# Swaps in a nanobody designed against an HTH merR-type domain-containing protein

The target was an HTH merR-type domain-containing protein from Alphaproteobacteria.

Target sequence: MQQIGTPIDEVGTLVRDGGAFYLRRDLGGRYLLELQRTPVDLVEKRVRLRGTLVGPDLVNALGVAPE

Starting nanobody, numbered sequentially along the chain: QVQLVESGGGMVQPGGSLRLSCAASGFTFSDNFMHWVRRAPGKGPEWVSTITQEGNIKSYADSVEGRFTISRDNAKNTLYLQMNSLKPEDTALYYCAKRRFGSGDPFSEYWGQGTQVTVSS

Backbone model:
């Protein structure tokens, strides 16, 4: 059973890879981000991700904002 | 208006296969992740699978990994789920889903009416 509903509020680096957006986590690994709008102006910048874990390493983003 | 219409369900024996389809309209299909969610009798919703906008990244629940394949055809605004090696525990109402941006509820999304899959000997 997946851990659907886990709240995520985490600072990391927004990266783009293979046409998708990820939060590169400071302690290793990454979250694939489900976003309504693509934050291309924040790529390779520090951001605060708030959202909900909805699959293995998949976050439905409430927001992605500069740190 | 967002519309999602699932089809392709039916009754199969254990070990059988089905292919589900979902016709989408009322939004820009190719701009959205798409999801399959299922609801077994007496249970809450269970995430099954997700596919990215371009279809190049796919994710699955552990319970279906290796047996189910999600795919999409952006030219036809259609989402698919190929289900192989079906088990009785796969019996559920299967929904195609589009999530709402920024919702804190993981199941706060647009769903179709669902298509019934029944796996029984």
């Amino acid at each position: 059973m997946q851990q659907i509903g886990t709240p995520i509020d985490e600072v990391g680096t927004l990266v783009r890879d293979g046409g998708a957006f990820y939060l590169r986590r400071d302690l290793g690994g990454r979250y694939l981000l489900e976003l309504q709008r693509t934050p291309v102006d924040l790529v390779e910048k520090r951001v605060r991700l708030r959202g909900t874990l909805v699959g293995p390493d998949l976050v439905n983003a409430l927001g992605v904002a500069p740190e | 208006q967002v519309q999602l219409v699932e089809s392709g369900g039916g009754m199969v024996q254990p070990g059988g296969s089905l292919r589900l389809s979902c016709a989408a309209s009322g939004f820009t299909f190719s701009d959205n992740f798409m999801h399959w969610v299922r609801r077994a009798p007496g249970k809450g919703p269970e995430w099954v699978s997700t596919i990215t906008q371009e279809g190049n990244i796919k994710s699955y629940a552990d319970s279906v990994e290796g047996r189910f394949t999600i795919s999409r055809d952006n030219a036809k605004n259609t989402l698919y789920l190929q289900m192989n090696s079906l088990k009785p525990e796969d019996t559920a109402l299967y929904y195609c889903a589009k999530r709402r941006f920024g919702s804190g509820d993981p199941f706060s999304e647009y769903w179709g009416q669902g298509t019934q899959v029944t796996v029984s000997s």

Binding was never measured, and all structures and outcomes described here were computed predictions.

## S to Y at position 103

Binder S103, in CDR3, had no steady contact with the target. Judged against the starting design, the swap to Y conferred essentially no change in predicted binding. The larger side chain found no lasting partner either, and the starting sequence remained the working design.

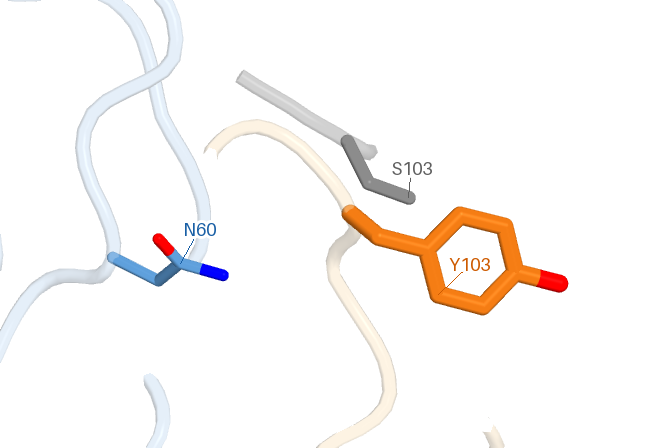
S to Y at position 103, with the old side chain in gray, the new one in orange and target N60 in blue. These views use one predicted model apiece and draw its polar contacts as dashes; a bond that most other predictions lack is treated as absent in the text.

## N to R at position 56

Binder N56, in CDR2, hydrogen-bonded to the backbone of target G18. Computed binding for the R candidate was about the same. R56 only grazed G18, while binder I57 gained contact with target L32, so the hydrogen bond seemed dispensable or its loss offset. N56 was retained.

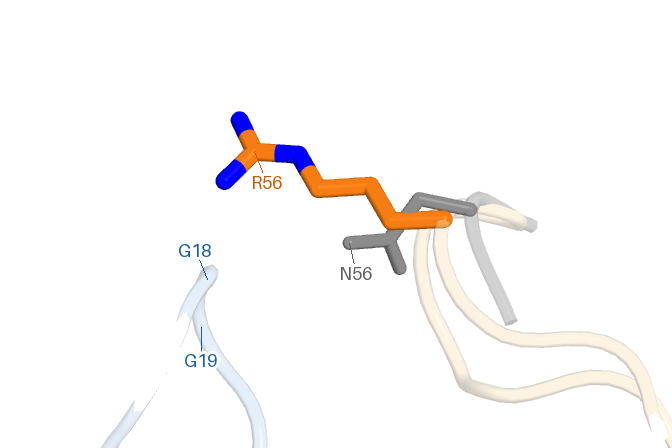
N to R at position 56, beside target G18 and G19.

## S to G at position 103

This swap removed the side chain of binder S103, which had no steady partner. As a result, predicted affinity held roughly level. G103 brushed target N60 and binder I57 reached target L32, but the serine had apparently contributed little. The swap was not kept.

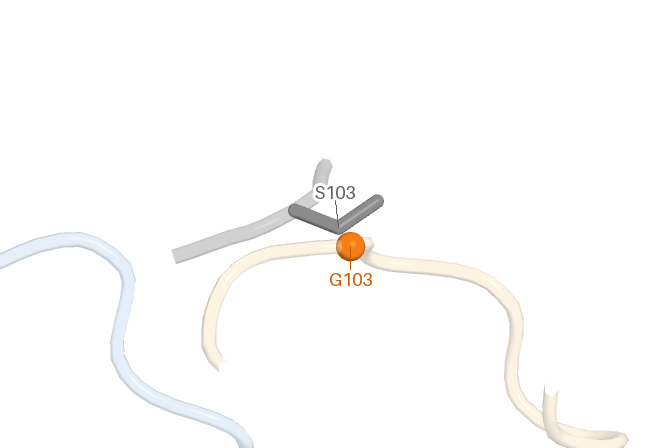
S to G at position 103, with no target residue near enough to show.

## F to M at position 33

Binder F33, in CDR1, lay against target L32, L33, E34 and L58. Judged against the working design, M conferred diminished predicted binding. M33 missed target L33, and binder N56 lost its hydrogen bond, although binder I57 and F101 gained contacts. A flexible chain probably covered this leucine-rich patch less well than a flat ring, and F33 stayed.

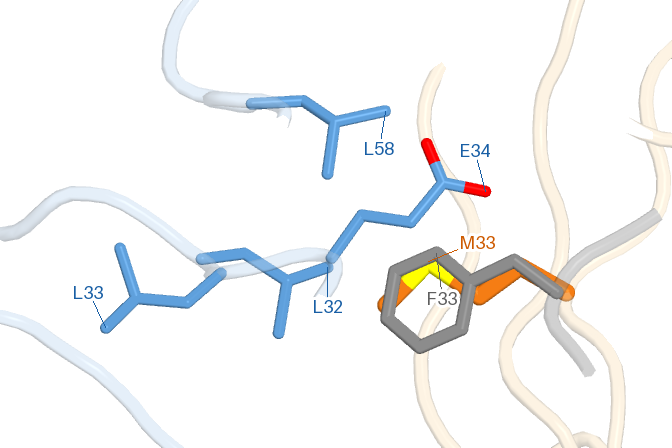
F to M at position 33, against target L32, L33, E34 and L58.

## T to I at position 52

Binder T52, in CDR2, only skimmed target L32. Computed binding for the I candidate was tighter. I52 settled against L32, while binder W47 gained contact with target L58 and binder F107 with target G5. Replacing a small polar side chain with a larger hydrocarbon probably suited the neighboring leucine. This candidate became the working design.

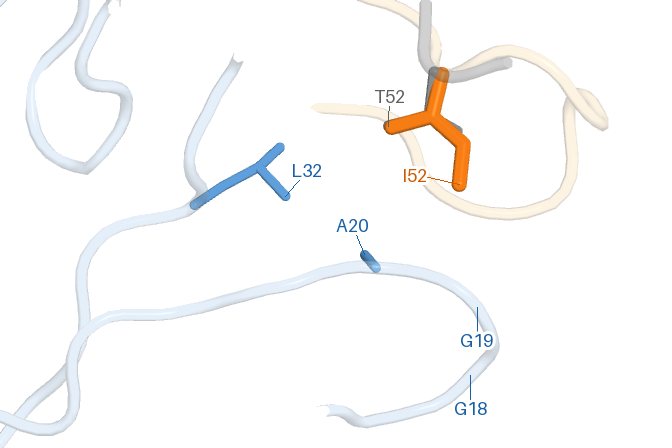
T to I at position 52, near target G18, G19, A20 and L32.

## S to Y at position 103, alongside I52

Binder S103, still without a steady partner, was again swapped to Y. Predicted affinity held about even. Y103 made no lasting contact in this background either, and it was not adopted here.

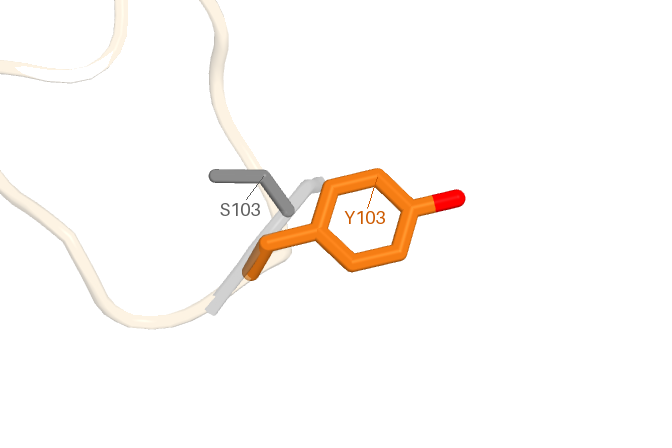
S to Y at position 103, with no target residue within drawing range.

## R to K at position 100

Binder R100, in CDR3, did not consistently touch the target. Judged against the working design, K conferred no appreciable change in predicted binding. K100 kept the positive charge and likewise stayed free. Binder F107 lost contact with target G5 and T52, suggesting that those contacts mattered little. R100 was retained.

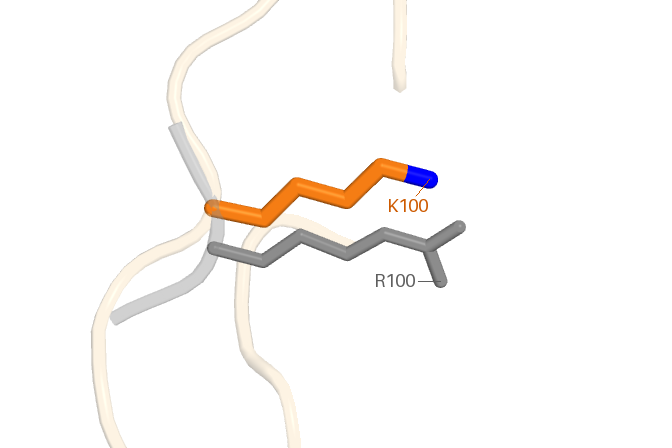
R to K at position 100, with no target residue close enough to appear.

## H to I at position 35, G to T at position 102 and F to T at position 107

Binder H35, in CDR1, hydrogen-bonded to target E34. In CDR3, G102 grazed target Q36, and F107 rested on target G5 and T52. Computed binding for the combined swaps was much weaker, and they were discarded.

The candidate could not be placed reliably on the target, so its contacts offered no explanation. Isoleucine could not replace the histidine's hydrogen bond, and losing glycine may have restricted the loop, but no single swap could be blamed.

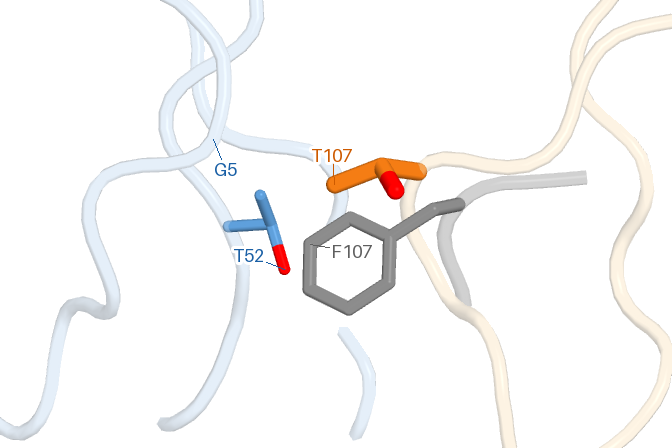
F to T at position 107, with target G5 and T52.

## T to H at position 50

Binder T50, in CDR2, sat against target L58. As a result of the swap to H, predicted affinity decreased sharply. H50 touched both target L32 and L58, but binder W47 lost target V54 and L58, and binder I52 lost L32. The bulkier, polar ring probably displaced its neighbors from the hydrophobic surface. T50 stayed.

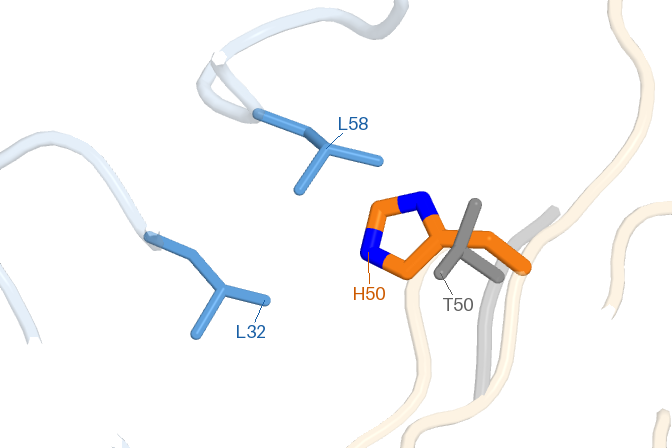
T to H at position 50, with target L32 and L58.

## F to W at position 33

Binder F33 now contacted target L32, L33 and E34. Judged against the working design, W conferred diminished predicted binding. W33 kept those partners, but the nanobody shifted. Despite gains elsewhere, binder H35 lost its hydrogen bond to target E34, and binder W47 and I52 parted from target V54 and L32, respectively. The fused ring was probably too large for the site and was not kept.

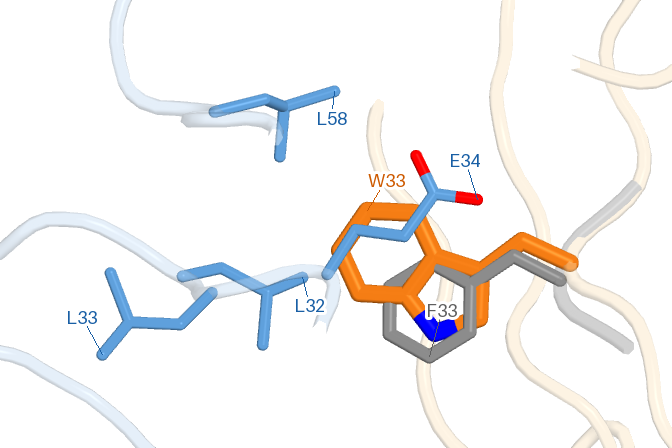
F to W at position 33, facing target L32, L33, E34 and L58.

## F to L at position 33

This candidate put L in place of the binder ring spanning target L32, L33 and E34. Computed binding was much weaker. The new leucine reached only E34, binder W47 lost target V54 and L58, and binder R99 lost a hydrogen bond to the E34 backbone. Hydrophobicity without the ring's reach appeared insufficient, and F33 remained.

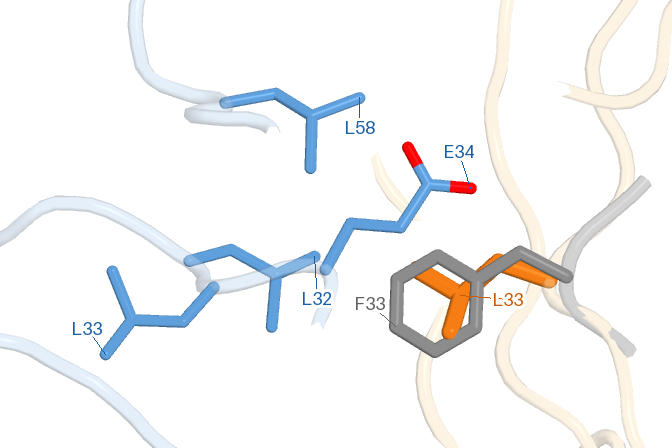
F to L at position 33, beside target L32, L33, E34 and L58.

## F to Y at position 33

The swap to Y added a hydroxyl to binder F33, which lay on target L32, L33 and E34. As a result, predicted affinity roughly held. Y33 touched target L33 and E34 and hydrogen-bonded to the L33 backbone, but both it and binder I52 lost target L32. The polar gain may have balanced the hydrophobic loss. The working design kept F33.

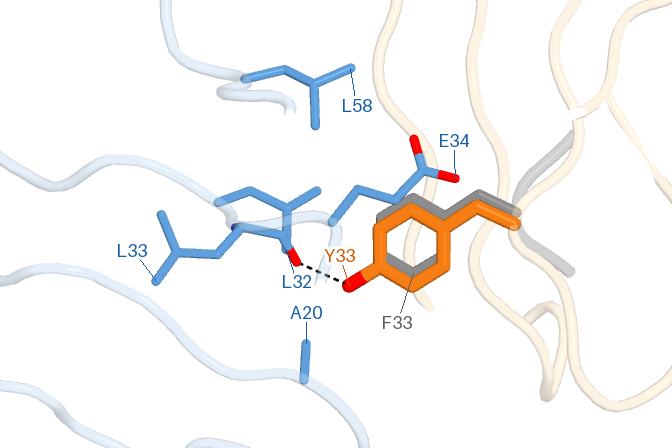
F to Y at position 33, with target A20, L32, L33, E34 and L58.

## E to A at position 54, S to Y at position 103 and E to Y at position 109

Binder E54, in CDR2, lightly touched target G19. In CDR3, S103 had no steady partner and E109 grazed target N60. Judged against the working design, the combined swaps conferred improved predicted binding, and all were carried forward.

Y109 hydrogen-bonded to target N60, whereas A54 and Y103 made no lasting contact. The new bond may have helped, as may removing negative charge from a binder facing target E34. Y103 alone had been neutral, but neither glutamate swap was tried separately, so the gain belonged to the set.

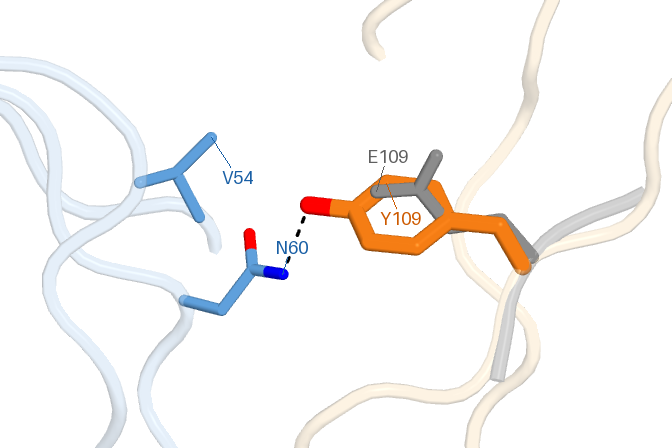
E to Y at position 109, near target V54 and N60.

## F to T at position 33

Binder F33 still covered target L32, L33 and E34. Computed binding for the T candidate was far weaker. T33 retained only E34, and a new contact between binder I57 and target L32 did not compensate. As with leucine, the side chain seemed too short to span the patch, and the swap was dropped.

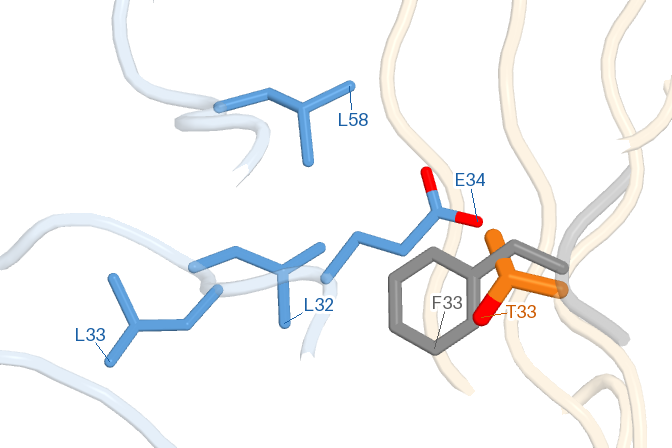
F to T at position 33, opposite target L32, L33, E34 and L58.

## I to W at position 57

Binder I57, in CDR2, rested against target G18. As a result of the swap to W, predicted affinity increased, and this candidate became the working design.

W57 lay on target L32, and the nanobody moved. Binder F33 gained target L58, binder W47 reached target I4, and binder R99 formed a salt bridge with target E34. In exchange, W47 left target V54 and L58, and binder I52 left L32. The broad indole probably took over covering L32 while favoring an orientation that paired the opposite charges.

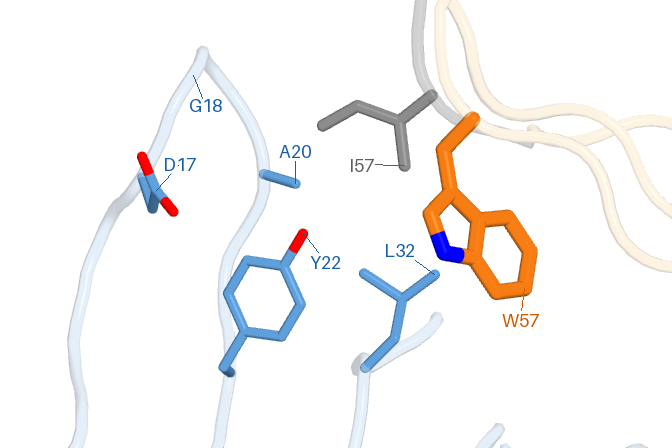
I to W at position 57, among target D17, G18, A20, Y22 and L32.

## P to H at position 106

Binder P106, in CDR3, nestled against target I4, G5 and T52. Judged against the working design, H conferred greatly diminished predicted binding. H106 only skimmed target T52, N60 and L62. The nanobody shifted, gaining contacts near the target's N terminus but losing backbone hydrogen bonds from binder Y103 to target N60 and from binder G104 to target T52. The compact, rigid proline had probably held the loop in place, and it was retained.

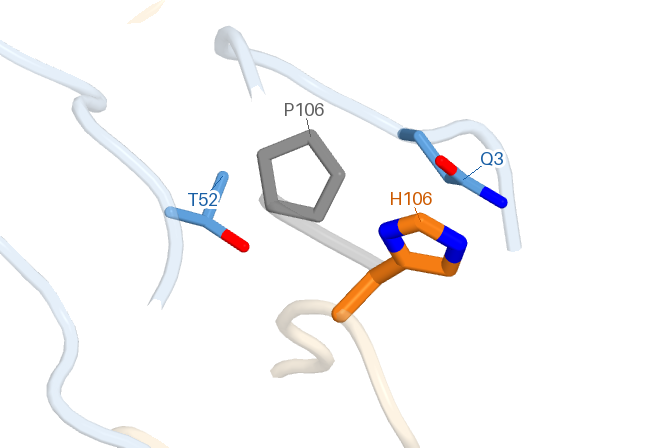
P to H at position 106, with the old binder laid onto the new pose near target Q3 and T52.

## R to L at position 99

Binder R99, in CDR3, touched target E34, V54 and N60 and formed the salt bridge with E34. Computed binding for the L candidate was much weaker. L99 still touched E34 and N60 but could not pair with the charge. The nanobody shifted, gaining some framework contacts but losing the backbone hydrogen bonds of its Y103 and G104. Arginine's charge and length probably both helped anchor CDR3, and R99 stayed.

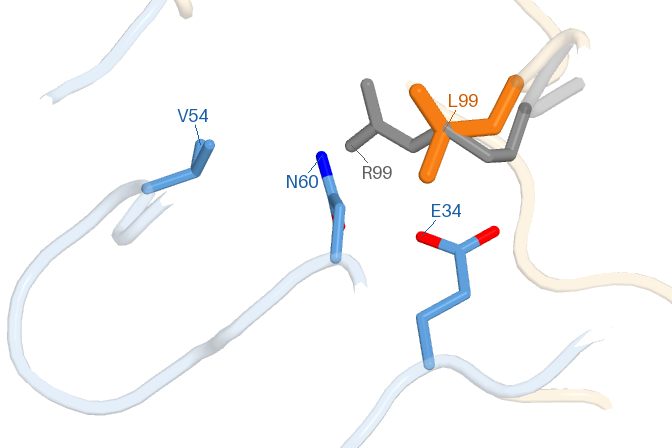
R to L at position 99, with target E34, V54 and N60.

## F to R at position 101, Y to A at position 103 and P to A at position 106

In the binder's CDR3, F101 lay along target E34, L35 and Q36, the Y103 backbone hydrogen-bonded to target N60, and P106 met target I4, G5 and T52. As a result of these swaps, predicted affinity decreased steeply, and none was kept.

R101 retained only Q36, and A106 made merely glancing contacts, while A103 preserved the backbone bond. Lost packing at binder positions 101 and 106 was the likely cause, although their effects could not be separated.

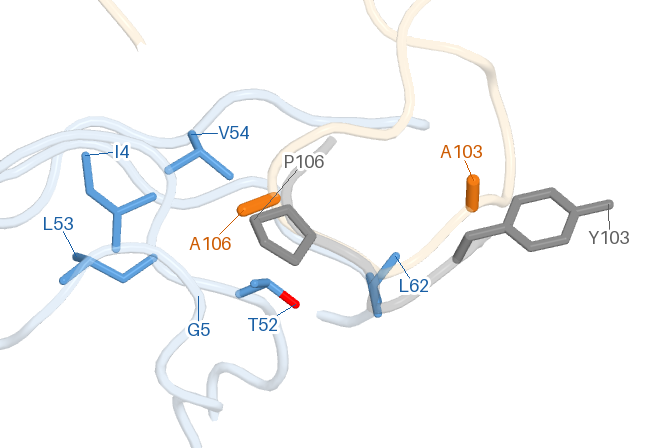
P to A at position 106 and Y to A at position 103, with target I4, G5, T52, L53, V54 and L62.

## The final design

The best design overall carried T to I at position 52, E to A at position 54, I to W at position 57, S to Y at position 103 and E to Y at position 109. It was predicted to bind far better than the starting nanobody, with a confidently modelled interface.

Final sequence: QVQLVESGGGMVQPGGSLRLSCAASGFTFSDNFMHWVRRAPGKGPEWVSTIIQAGNWKSYADSVEGRFTISRDNAKNTLYLQMNSLKPEDTALYYCAKRRFGYGDPFSYYWGQGTQVTVSS

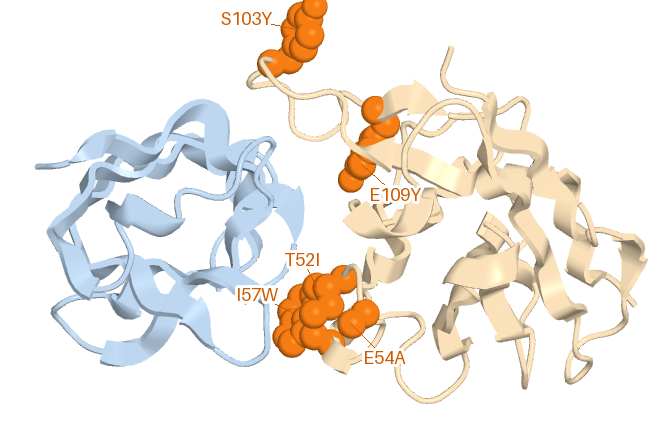
The final complex, with the target in pale blue, the binder in pale orange and the side chains that differ from the start as orange spheres.

## What the predictions favored

The predictions favored hydrophobic cover for target L32, L33 and L58. At binder position 33, F or Y served best, M and W fared worse, and L and T fared far worse. Nearby, position 57 benefited from the large ring of W, whereas position 50 suited the small T much better than H. I improved on T at binder position 52, although its contact with L32 was later lost. Framework W47 extended the interface to target I4, G55 and P56.

Target E34 was best matched by polar partners: a hydrogen bond from binder H35 and a salt bridge from binder R99. Elsewhere in CDR3, F101 covered target E34 to Q36, P106 and F107 met target I4, and the backbone at positions 103 and 104 bonded to target N60 and T52. Single swaps supported keeping the long, charged R99 and the rigid P106, whereas H35 and F101 were only changed alongside other residues.

The single swaps tried at binder positions 56, 100 and 103 made little predicted difference. The changes to avoid were removing the ring at position 33 or enlarging it to an indole, crowding position 50, and giving up the arginine at position 99 or the proline at position 106.